# Reading a Nanobody Interface on an Ester Cyclase, One Mutation at a Time

The target is an ester cyclase; the sequence shown may be one domain of it.

Target sequence: MSELQDLVEELYRQFSEDDWADAERIFSPDVVTVAPGSEPLHGVEPFKAYAAGFHRAAPDARIALTQVVAESGTAIACEGVFSGTNTGPLVGPMGELPATGRSFELPFCDVFDVEEGKITSHRVYFDQMAFLGQLGLIPGQ

Starting nanobody, numbered sequentially from its first residue: DVQLVESGGGLVQPGGSLRLSCAASESNISFDDMAWYRQGPGEQRELVAVIGIGGSPNYADSVKGRFTISRDNAKNMVYLLMSNLRPEDTAVYYCNRLMAGPWGQGTQVTVSS

This is the structural model for those sequences.
């Protein structure tokens, strides 16, 4: 597979295993992550904190690559599936919400820019309403 | 400096109406799910209404049928029309992207006779 796909697969492995020991192999220290509902995250540590929030809410969380949609020498766009079971607390603007016990399966799209073999831009796209809806956290559902 | 500014609160009698506005001047909110939250005295902040990117609304049971959330993406605005207000609706109302922080100052709504 391509070098860009290898980086994405390794990122997804580190997330799914909740093991960031080798994060500097795949991320630039100046990486910028953009995700639904947040301001840009500058650096590896803020991204790891963002990811930790998902593992806190779903300790069995996994992401899997389903398709490479497009690839150039410096950019790759992927589709994947984020899945897990909400057995831990979800921390958000209303404080700490208790676990719902509900499982979720959420398609997402990731777009990456890569320089000198490291991710410099990570742009995440998913339907936040669908995610919270599957967890029963959207009112009137 | 502040990205989202809430306005339109005030003092109103039971049964009255208010329209809250949420203005975004520094960032485009057209691609975000947007929400109104409220926090009453001594209470946790609660999610009152959500409007999706495509305009679909959702409401907490306590306000369903009385409140209407809407958005105007061309003006970069979100609104909350509150009708048939009750004393228990007294709170500071906050607008933000769904599940986001940090918070602005909010706008005070007080319902009393």
């Amino acid at each position: 597979m391509s070098e860009l796909q290898d980086l994405v697969e390794e990122l997804y492995r580190q997330f799914s295993e909740d093991d960031w020991a080798d994060a500097e192999r795949i991320f630039s220290p100046d990486v910028v992550t953009v995700a639904p509902g947040s301001e840009p995250l500058h650096g590896v540590e803020p991204f790891k904190a963002y990811a930790a929030g998902f593992h806190r809410a779903a300790p069995d969380a996994r992401i899997a690559l389903t398709q490479v949609v497009a690839e150039s020498g410096t950019a790759i766009a992927c589709e994947g599936v984020f899945s897990g079971t909400n057995t831990g607390p979800l921390v958000g603007p209303m404080g700490e919400l208790p676990a719902t016990g509900r499982s979720f399966e959420l398609p997402f799209c990731d777009v990456f820019d890569v320089e000198e073999g490291k991710i410099t831009s990570h742009r995440v796209y998913f339907d936040q309403m669908a995610f919270l809806g599957q967890l029963g956290l959207i009112p009137g559902q | 400096d502040v990205q989202l500014v809430e306005s339109g609160g005030g003092l109103v009698q039971p049964g009255g109406s208010l329209r809250l506005s949420c203005a975004a001047s520094e960032s485009n909110i057209s691609f975000d799910d947007m929400a109104w939250y409220r926090q009453g005295p001594g209470e946790q902040r609660e999610l009152v209404a959500v409007i999706g990117i495509g305009g679909s609304p959702n409401y907490a049971d306590s306000v369903k049928g009385r409140f209407t959330i809407s958005r105007d993406n061309a003006k970069n605005m979100v609104y909350l029309l509150m009708s048939n207000l009750r004393p228990e609706d007294t709170a500071v109302y906050y607008c933000n992207r769904l599940m986001a922080g940090p918070w602005g100052q909010g706008t005070q709504v007080t319902v009393s006779s």

Every structure and every effect on binding described here was computed, not measured.

## 1. G to E at position 101

The modeled complex suggested that G to E at position 101, versus the starting design, tightened binding to the target, by a plain margin. Position 101 lies in CDR3, the nanobody's third binding loop. The glycine had no steady contact with the target, and the glutamate made only light contact with the target's G92 and P93. Elsewhere, the binder's Q44 gained a side-chain hydrogen bond to the backbone of the target's M94 and also rested against that residue. The new contacts fit the predicted gain, though they do not show how position 101 brought it about. E101 was carried forward.

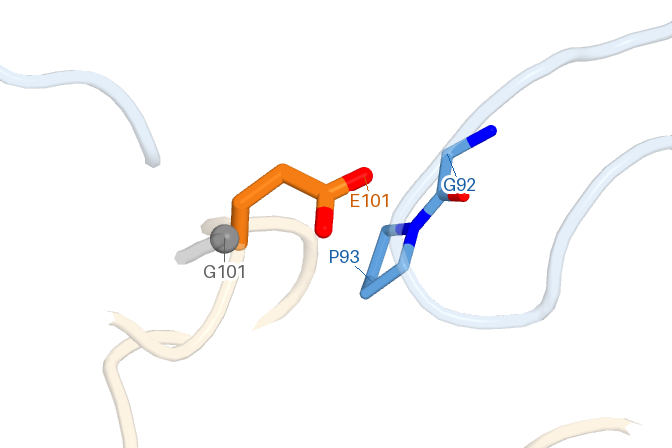
G to E at position 101, with the old side chain in gray, the new one in orange and the target's G92 and P93 in blue. These views use one predicted model apiece and draw its polar contacts as dashes; the text counts only contacts that most of the models share.

## 2. L to F at position 98

It was the L to F variant at position 98 whose binding to the target was assessed here, and that binding was predicted to be weaker than that of the running best. This CDR3 leucine touched the target's M129 and L132, while its backbone hydrogen-bonded to the target's Q128. Phenylalanine kept all of that and added contact with Q128 and I138. More contacts therefore did not mean a better prediction. One possible reason is that the larger aromatic ring suited the site less well than leucine. The binder's Q44 also lost its contact with M94. L98 stayed.

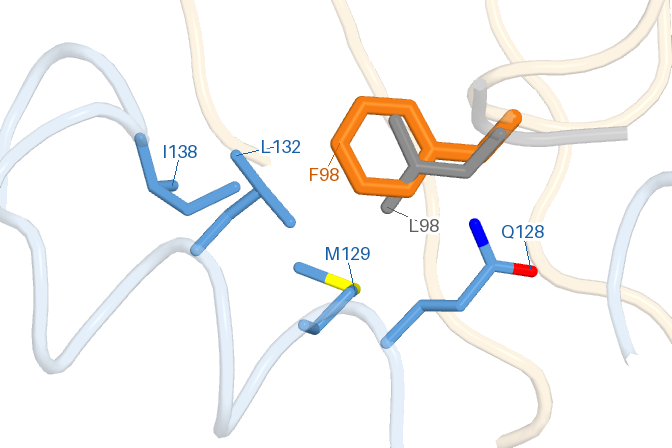
L to F at position 98, drawn with the target's Q128, M129, L132 and I138.

## 3. M to W at position 99 and A to I at position 100

Our calculations indicated that M to W at position 99 together with A to I at position 100 favored complex formation with the target, plainly so against the running best. Both residues are in CDR3. M99 had touched the target's P93 and L132; W99 kept those and reached G92, M94 and L137. A100 had met only the target's G37; I100 also met S38 and E39. The binder's W103 gained a hydrogen bond to E39, while L98 gave up its backbone bond to Q128. Larger nonpolar side chains probably covered more of this surface, but the pair was tested together, so the credit cannot be divided. Both were carried forward.

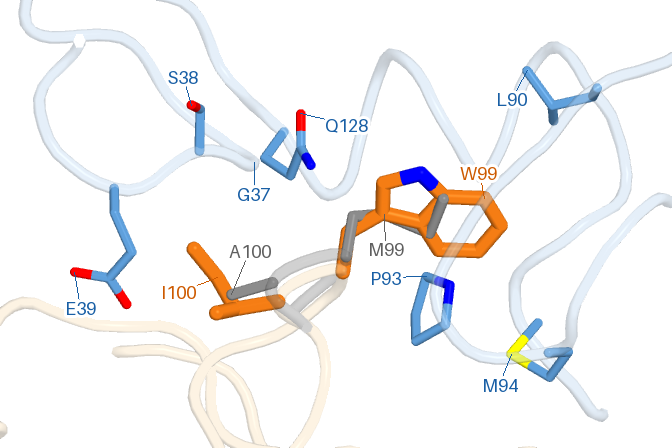
M to W at position 99 and A to I at position 100, with the target's G37, S38, E39, L90, P93, M94 and Q128.

## 4. I to A at position 100 and E to G at position 101

The next variant looked at combined I to A at position 100 with E to G at position 101, and the predicted call was reduced binding relative to the running best. I100 had rested against the target's G37, S38 and E39; alanine kept only slight contact with G37 and P93. E101 had lightly met P93, and glycine met nothing steadily. The binder's W103 lost its hydrogen bond to E39, although it gained contact with P93, and W99 gained contact with L97. The smaller side chains probably left the G37 to E39 stretch less covered, but the two changes cannot be separated. I100 and E101 stayed.

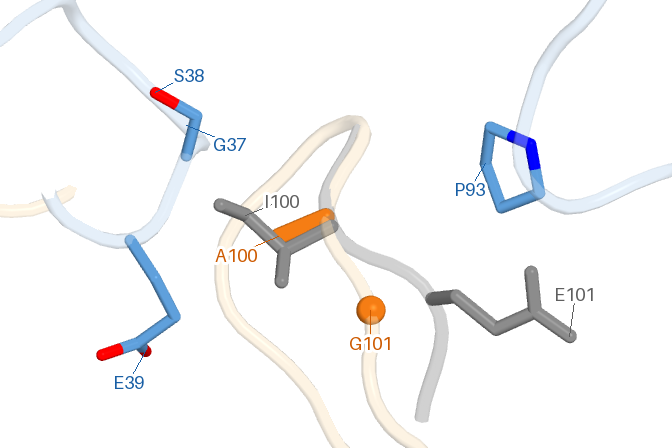
I to A at position 100 and E to G at position 101, beside the target's G37, S38, E39 and P93.

## 5. N to F at position 58

According to the structural model, N to F at position 58 decreased binding to the target by a large margin against the running best. Position 58 is in CDR2, the second binding loop, where the asparagine rested against the target's I138. With phenylalanine, the model could not settle on a trustworthy placement, so there are no new contacts to interpret. Phenylalanine is larger than asparagine and lacks its polar amide, and either difference may have mattered. N58 stayed.

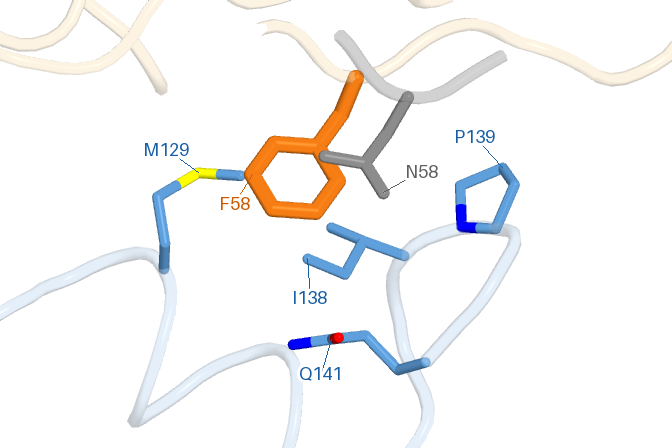
N to F at position 58, with the target's M129, I138, P139 and Q141.

## 6. Y to S at position 59

Binding after Y to S at position 59 was predicted to be about the same as that of the running best. This CDR2 residue joined the target's G140 through a hydrogen bond between the two backbones, and serine preserved it. Since that bond does not use the side chain, exchanging a large aromatic for a small polar group may have cost little. The binder's L98 regained its backbone bond to Q128 but lost contact with I138. With no predicted advantage, the serine was not adopted, and Y59 stayed.

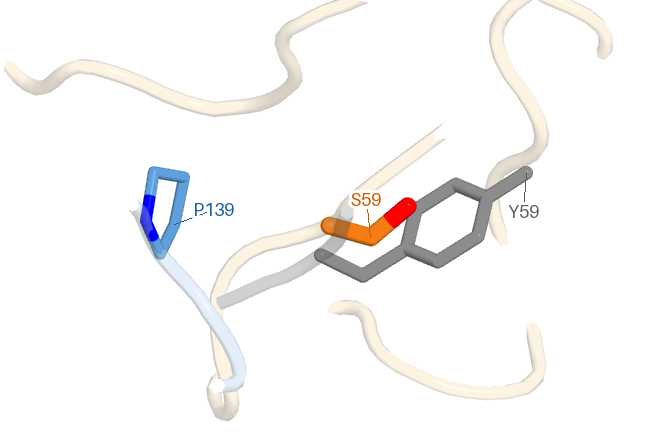
Y to S at position 59, drawn with the target's P139.

## 7. L to T at position 98 and I to Y at position 100

The modeled complex suggested that L to T at position 98 with I to Y at position 100, versus the running best, loosened binding to the target by a large margin. In the running best, L98 touched the target's Q128, M129, L132 and I138, and I100 covered G37, S38 and E39. The double variant had no reliable modelled placement, so the fate of those contacts is unknown. Threonine is smaller and more polar than leucine, which may have suited this largely nonpolar site poorly, but the tyrosine may have contributed as well. L98 and I100 stayed.

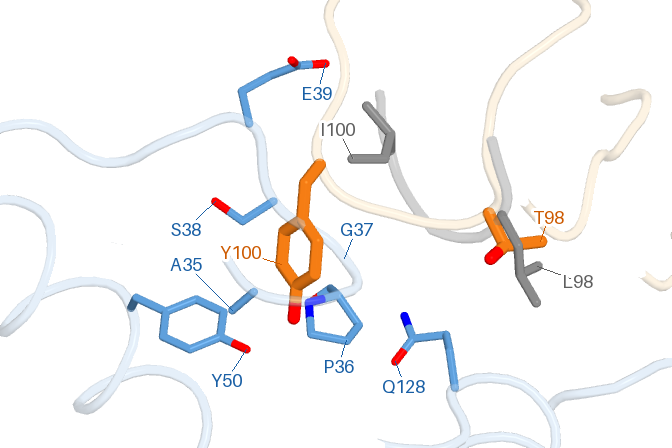
L to T at position 98 and I to Y at position 100, laid onto the earlier design's pose, with the target's A35, P36, G37, S38, E39, Y50 and Q128.

## 8. N to D at position 58

It was the N to D variant at position 58 whose binding to the target was assessed here, and that binding was predicted to be weaker than that of the running best. Asparagine had touched the target's I138. Aspartate kept that contact and added both contact and a hydrogen bond with Q141. The binder's L98 also regained its backbone bond to Q128, while W103 lost its hydrogen bond to E39. On balance, these contacts do not explain the predicted loss. The mutation did put a negative charge where a neutral amide had been, which may have been unfavorable. N58 stayed.

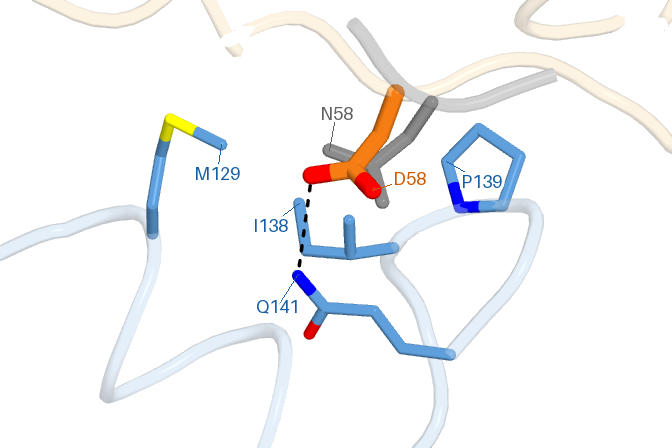
N to D at position 58, with the target's M129, I138, P139 and Q141.

## 9. D to Y at position 32 and W to M at position 99

Our calculations indicated that D to Y at position 32 together with W to M at position 99 disfavored complex formation with the target, plainly so against the running best. Position 32, in CDR1, the first binding loop, had no steady target contact before or after. At position 99, methionine kept the tryptophan's contacts with the target's P93, M94 and L132 but lost G92 and L137. L98 also lost I138, and W103 lost its hydrogen bond to E39. The smaller side chain at 99 probably covered less surface, though a contribution from Y32 cannot be excluded. D32 and W99 stayed.

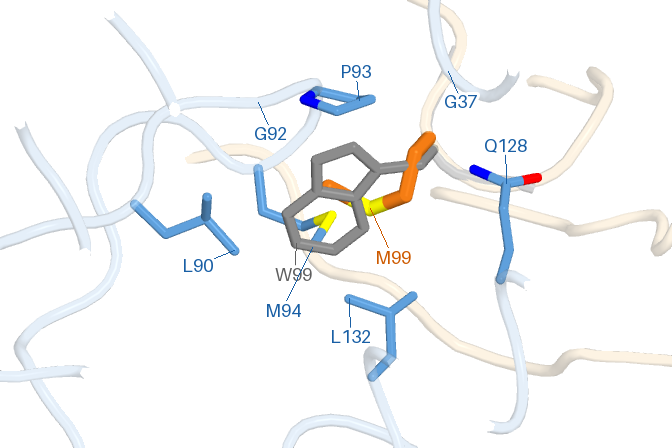
W to M at position 99, with the target's G37, L90, G92, P93, M94, Q128 and L132.

## 10. D to N at position 33 and Y to I at position 59

The next variant looked at paired D to N at position 33, in CDR1, with Y to I at position 59, in CDR2, and the predicted call was enhanced binding, by a plain margin over the running best. D33 had rested against the target's M129 with its negative charge close to that of D127. N33 kept the M129 contact and hydrogen-bonded to Q128. I59 preserved the backbone bond to G140. N58 gained contact with P139, and L98 regained its backbone bond to Q128 while losing contact with M129 and I138. Removing the like charge near D127 probably helped, but the pairing leaves the share of each mutation open. Both were carried forward.

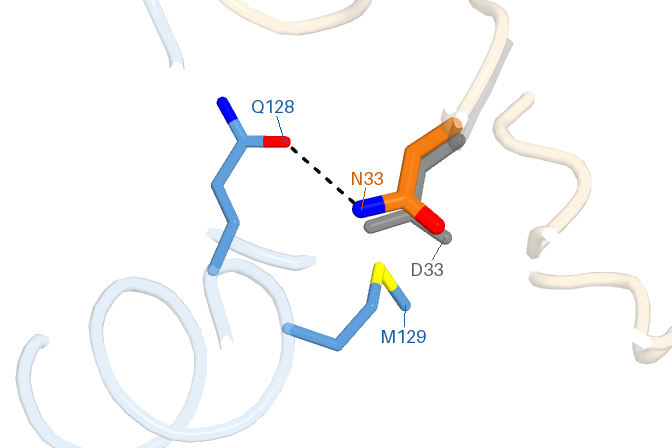
D to N at position 33, beside the target's Q128 and M129.

## 11. I to G at position 59 and L to G at position 98

According to the structural model, I to G at position 59 with L to G at position 98 decreased binding to the target by a large margin against the running best. I59 had shared a backbone bond with the target's G140. L98 had bonded through its backbone to Q128 and touched Q128 and L132. The variant gave no dependable placement from which to read new contacts. Glycine has no side chain to replace leucine's nonpolar surface, a likely cost at 98, but the two mutations were not tested apart. I59 and L98 stayed.

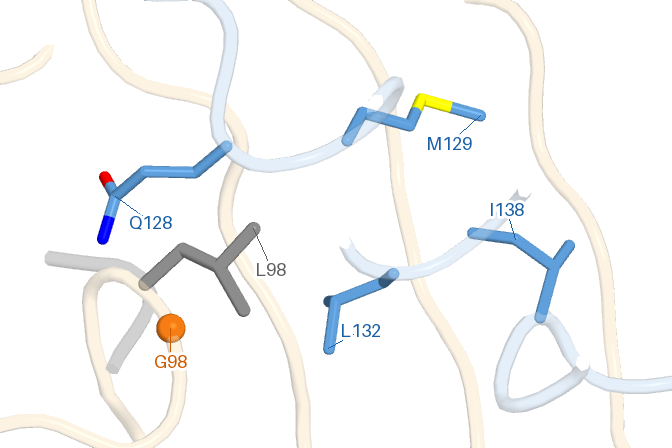
L to G at position 98, with the target's Q128, M129, L132 and I138.

## 12. N to T at position 58 and L to A at position 98

Binding after N to T at position 58 and L to A at position 98 was predicted to be far weaker than that of the running best. N58 had touched the target's I138 and P139, and L98 had held Q128 through its backbone while resting against Q128 and L132. Again, the modelled arrangement was too uncertain to interpret. Alanine offers much less nonpolar surface than leucine, which may have contributed, but threonine could equally have been responsible. N58 and L98 stayed.

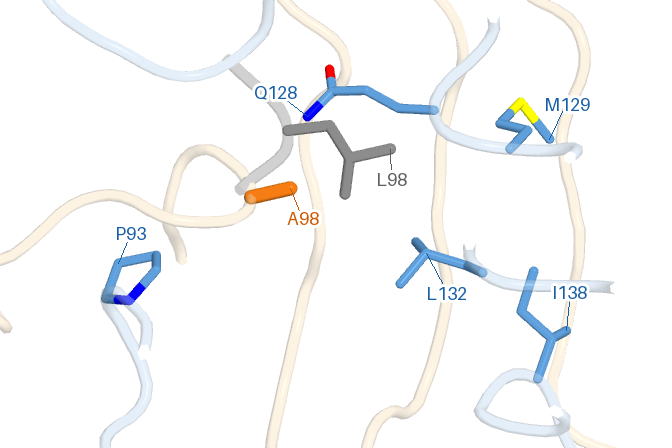
L to A at position 98, with the target's P93, Q128, M129, L132 and I138.

## 13. N to G at position 33 and N to S at position 58

The modeled complex suggested that N to G at position 33 with N to S at position 58, versus the running best, loosened binding to the target by a large margin. N33 had hydrogen-bonded to the target's Q128 and touched M129; glycine did neither. S58 kept contact with P139 but lost I138. The losses extended to the framework, where Q44 lost its contact and hydrogen bond with M94, and R45 its bond to the backbone of P93. Glycine has no side chain to replace asparagine's contacts, a probable part of the loss, though the serine's share is unknown. N33 and N58 stayed.

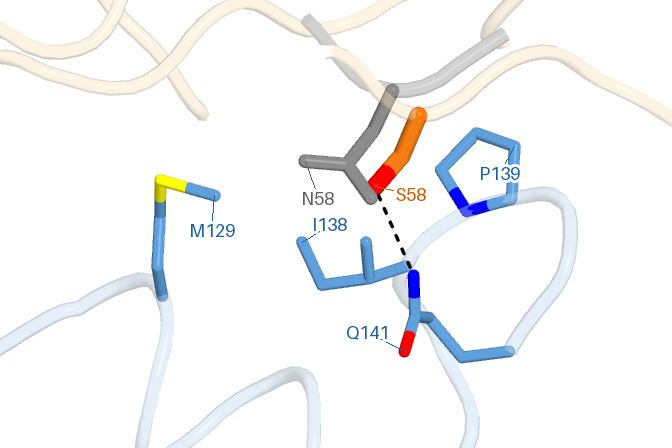
N to S at position 58, with the target's M129, I138, P139 and Q141.

## 14. W to L at position 99

It was the W to L variant at position 99 whose binding to the target was assessed here, and that binding was predicted to be weaker than that of the running best. Tryptophan had touched the target's P93, M94, L132 and L137, whereas leucine kept only L132. Leucine is nonpolar too, so the smaller size of its side chain is the likelier reason for the predicted loss. This mutation was made alone, so the result belongs to position 99. W99 stayed.

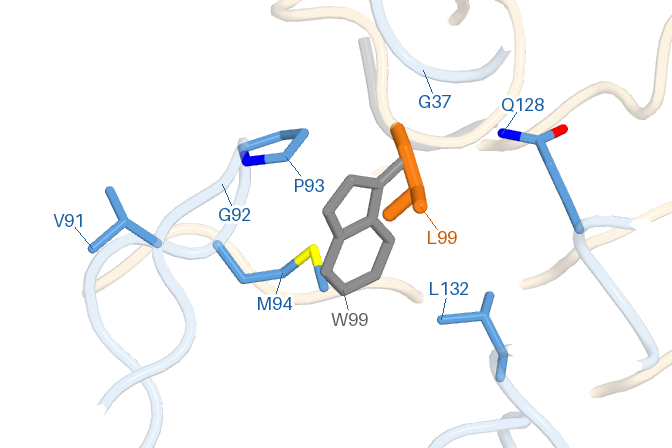
W to L at position 99, with the target's G37, V91, G92, P93, M94, Q128 and L132.

## 15. N to R at position 58 and L to P at position 98

Our calculations indicated that N to R at position 58 together with L to P at position 98 disfavored complex formation with the target, by a large margin against the running best. R58 kept the target's I138 and P139 and added M129 and Q141. P98 kept the backbone bond to Q128 but lost the side-chain contacts with Q128 and L132. Nearby, the binder's L47 and V50 shifted from P139 to I138, and I100 lost E39. The lost leucine contacts may have outweighed the arginine's gains, but the pair cannot be untangled. N58 and L98 stayed.

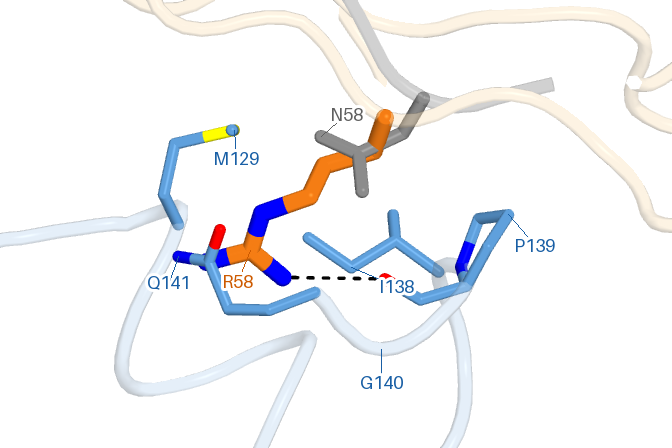
N to R at position 58, with the target's M129, I138, P139, G140 and Q141.

## 16. N to Y at position 58 and L to I at position 98

The next variant looked at joined N to Y at position 58 with L to I at position 98, and the predicted call was greatly reduced binding relative to the running best. The original pair had touched the target's I138 and P139 from position 58, and Q128 and L132 from position 98. No trustworthy placement emerged for the variant. Isoleucine is about as large and nonpolar as leucine, so the bulkier tyrosine may have been the greater problem, but nothing here isolates it. N58 and L98 stayed.

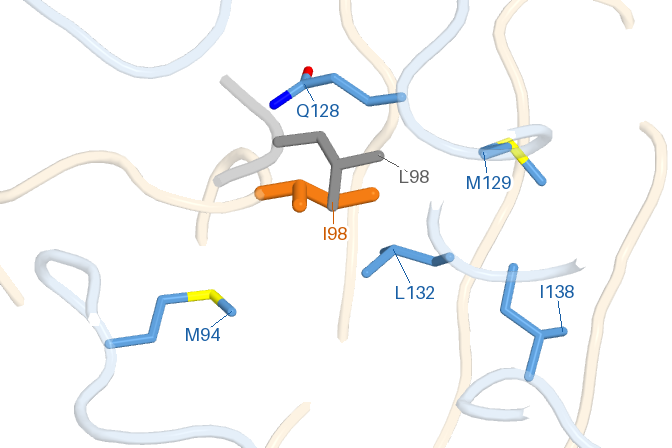
L to I at position 98, with the target's M94, Q128, M129, L132 and I138.

## 17. L to Q at position 98

According to the structural model, L to Q at position 98 decreased binding to the target by a large margin against the running best. Leucine had rested against the target's Q128 and L132, with its backbone bonded to Q128. The glutamine variant had no reliable modelled placement, so its contacts cannot be compared. Glutamine is similar in length but polar, which suggests that a nonpolar side chain matters here. This mutation was made alone, so the predicted loss belongs to position 98. L98 stayed.

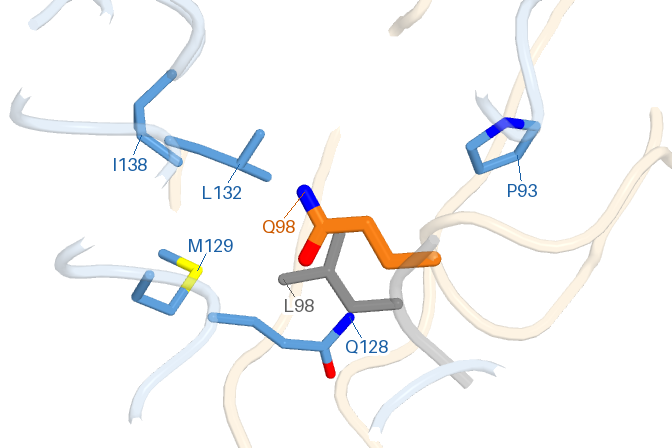
L to Q at position 98, with the target's P93, Q128, M129, L132 and I138.

## The overall best design

The overall best was the design from trial 10, carrying N33, I59, W99, I100 and E101. It was predicted to bind far more strongly than the starting nanobody.

Final nanobody sequence: DVQLVESGGGLVQPGGSLRLSCAASESNISFDNMAWYRQGPGEQRELVAVIGIGGSPNIADSVKGRFTISRDNAKNMVYLLMSNLRPEDTAVYYCNRLWIEPWGQGTQVTVSS

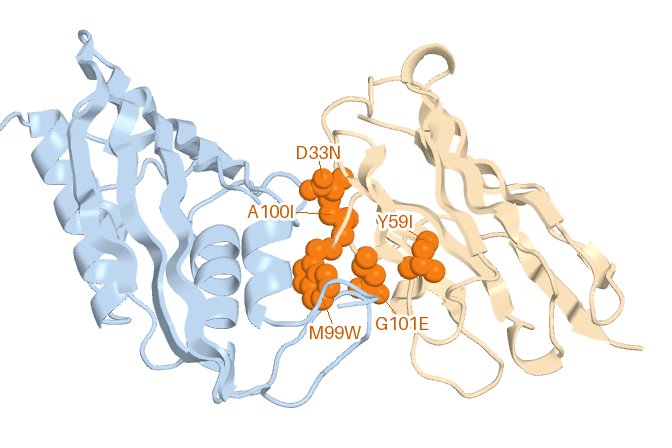
The whole final complex, with the target in pale blue, the binder in pale orange and the side chains that differ from the start as orange spheres.

## What this target wants from a binder

The predictions favor a mostly nonpolar CDR3 surface. At position 98 they favor leucine: phenylalanine and glutamine each lowered predicted binding when tried alone, and every other replacement fell short in a pair. At position 99 they favor a large aromatic: tryptophan spans the target's P93, M94, L132 and L137, and leucine alone was predicted to be worse. At position 100, isoleucine covers G37 to E39, though every test there included a second mutation. Glutamate at 101 was predicted to help when introduced alone, for reasons its light contacts leave unclear.

In CDR2, the predictions favor keeping asparagine at 58, against I138 and P139. Phenylalanine and aspartate each lowered predicted binding alone, and the aspartate did so despite gaining contacts. Position 59 seems more tolerant, since its bond to G140 runs through the backbone, but glycine there remains untested on its own. In CDR1, a neutral, hydrogen-bonding asparagine at 33 looks preferable to a negative charge near D127, with the caution that it was only ever changed alongside another residue.

The framework contributes too: in the final model, Y37, Q44, R45 and L47 engage the target's P93 to E96 stretch and P139, and W103 bonds to E39. The predictions advise against shrinking W99, making position 98 polar, or judging a mutation by its number of contacts alone.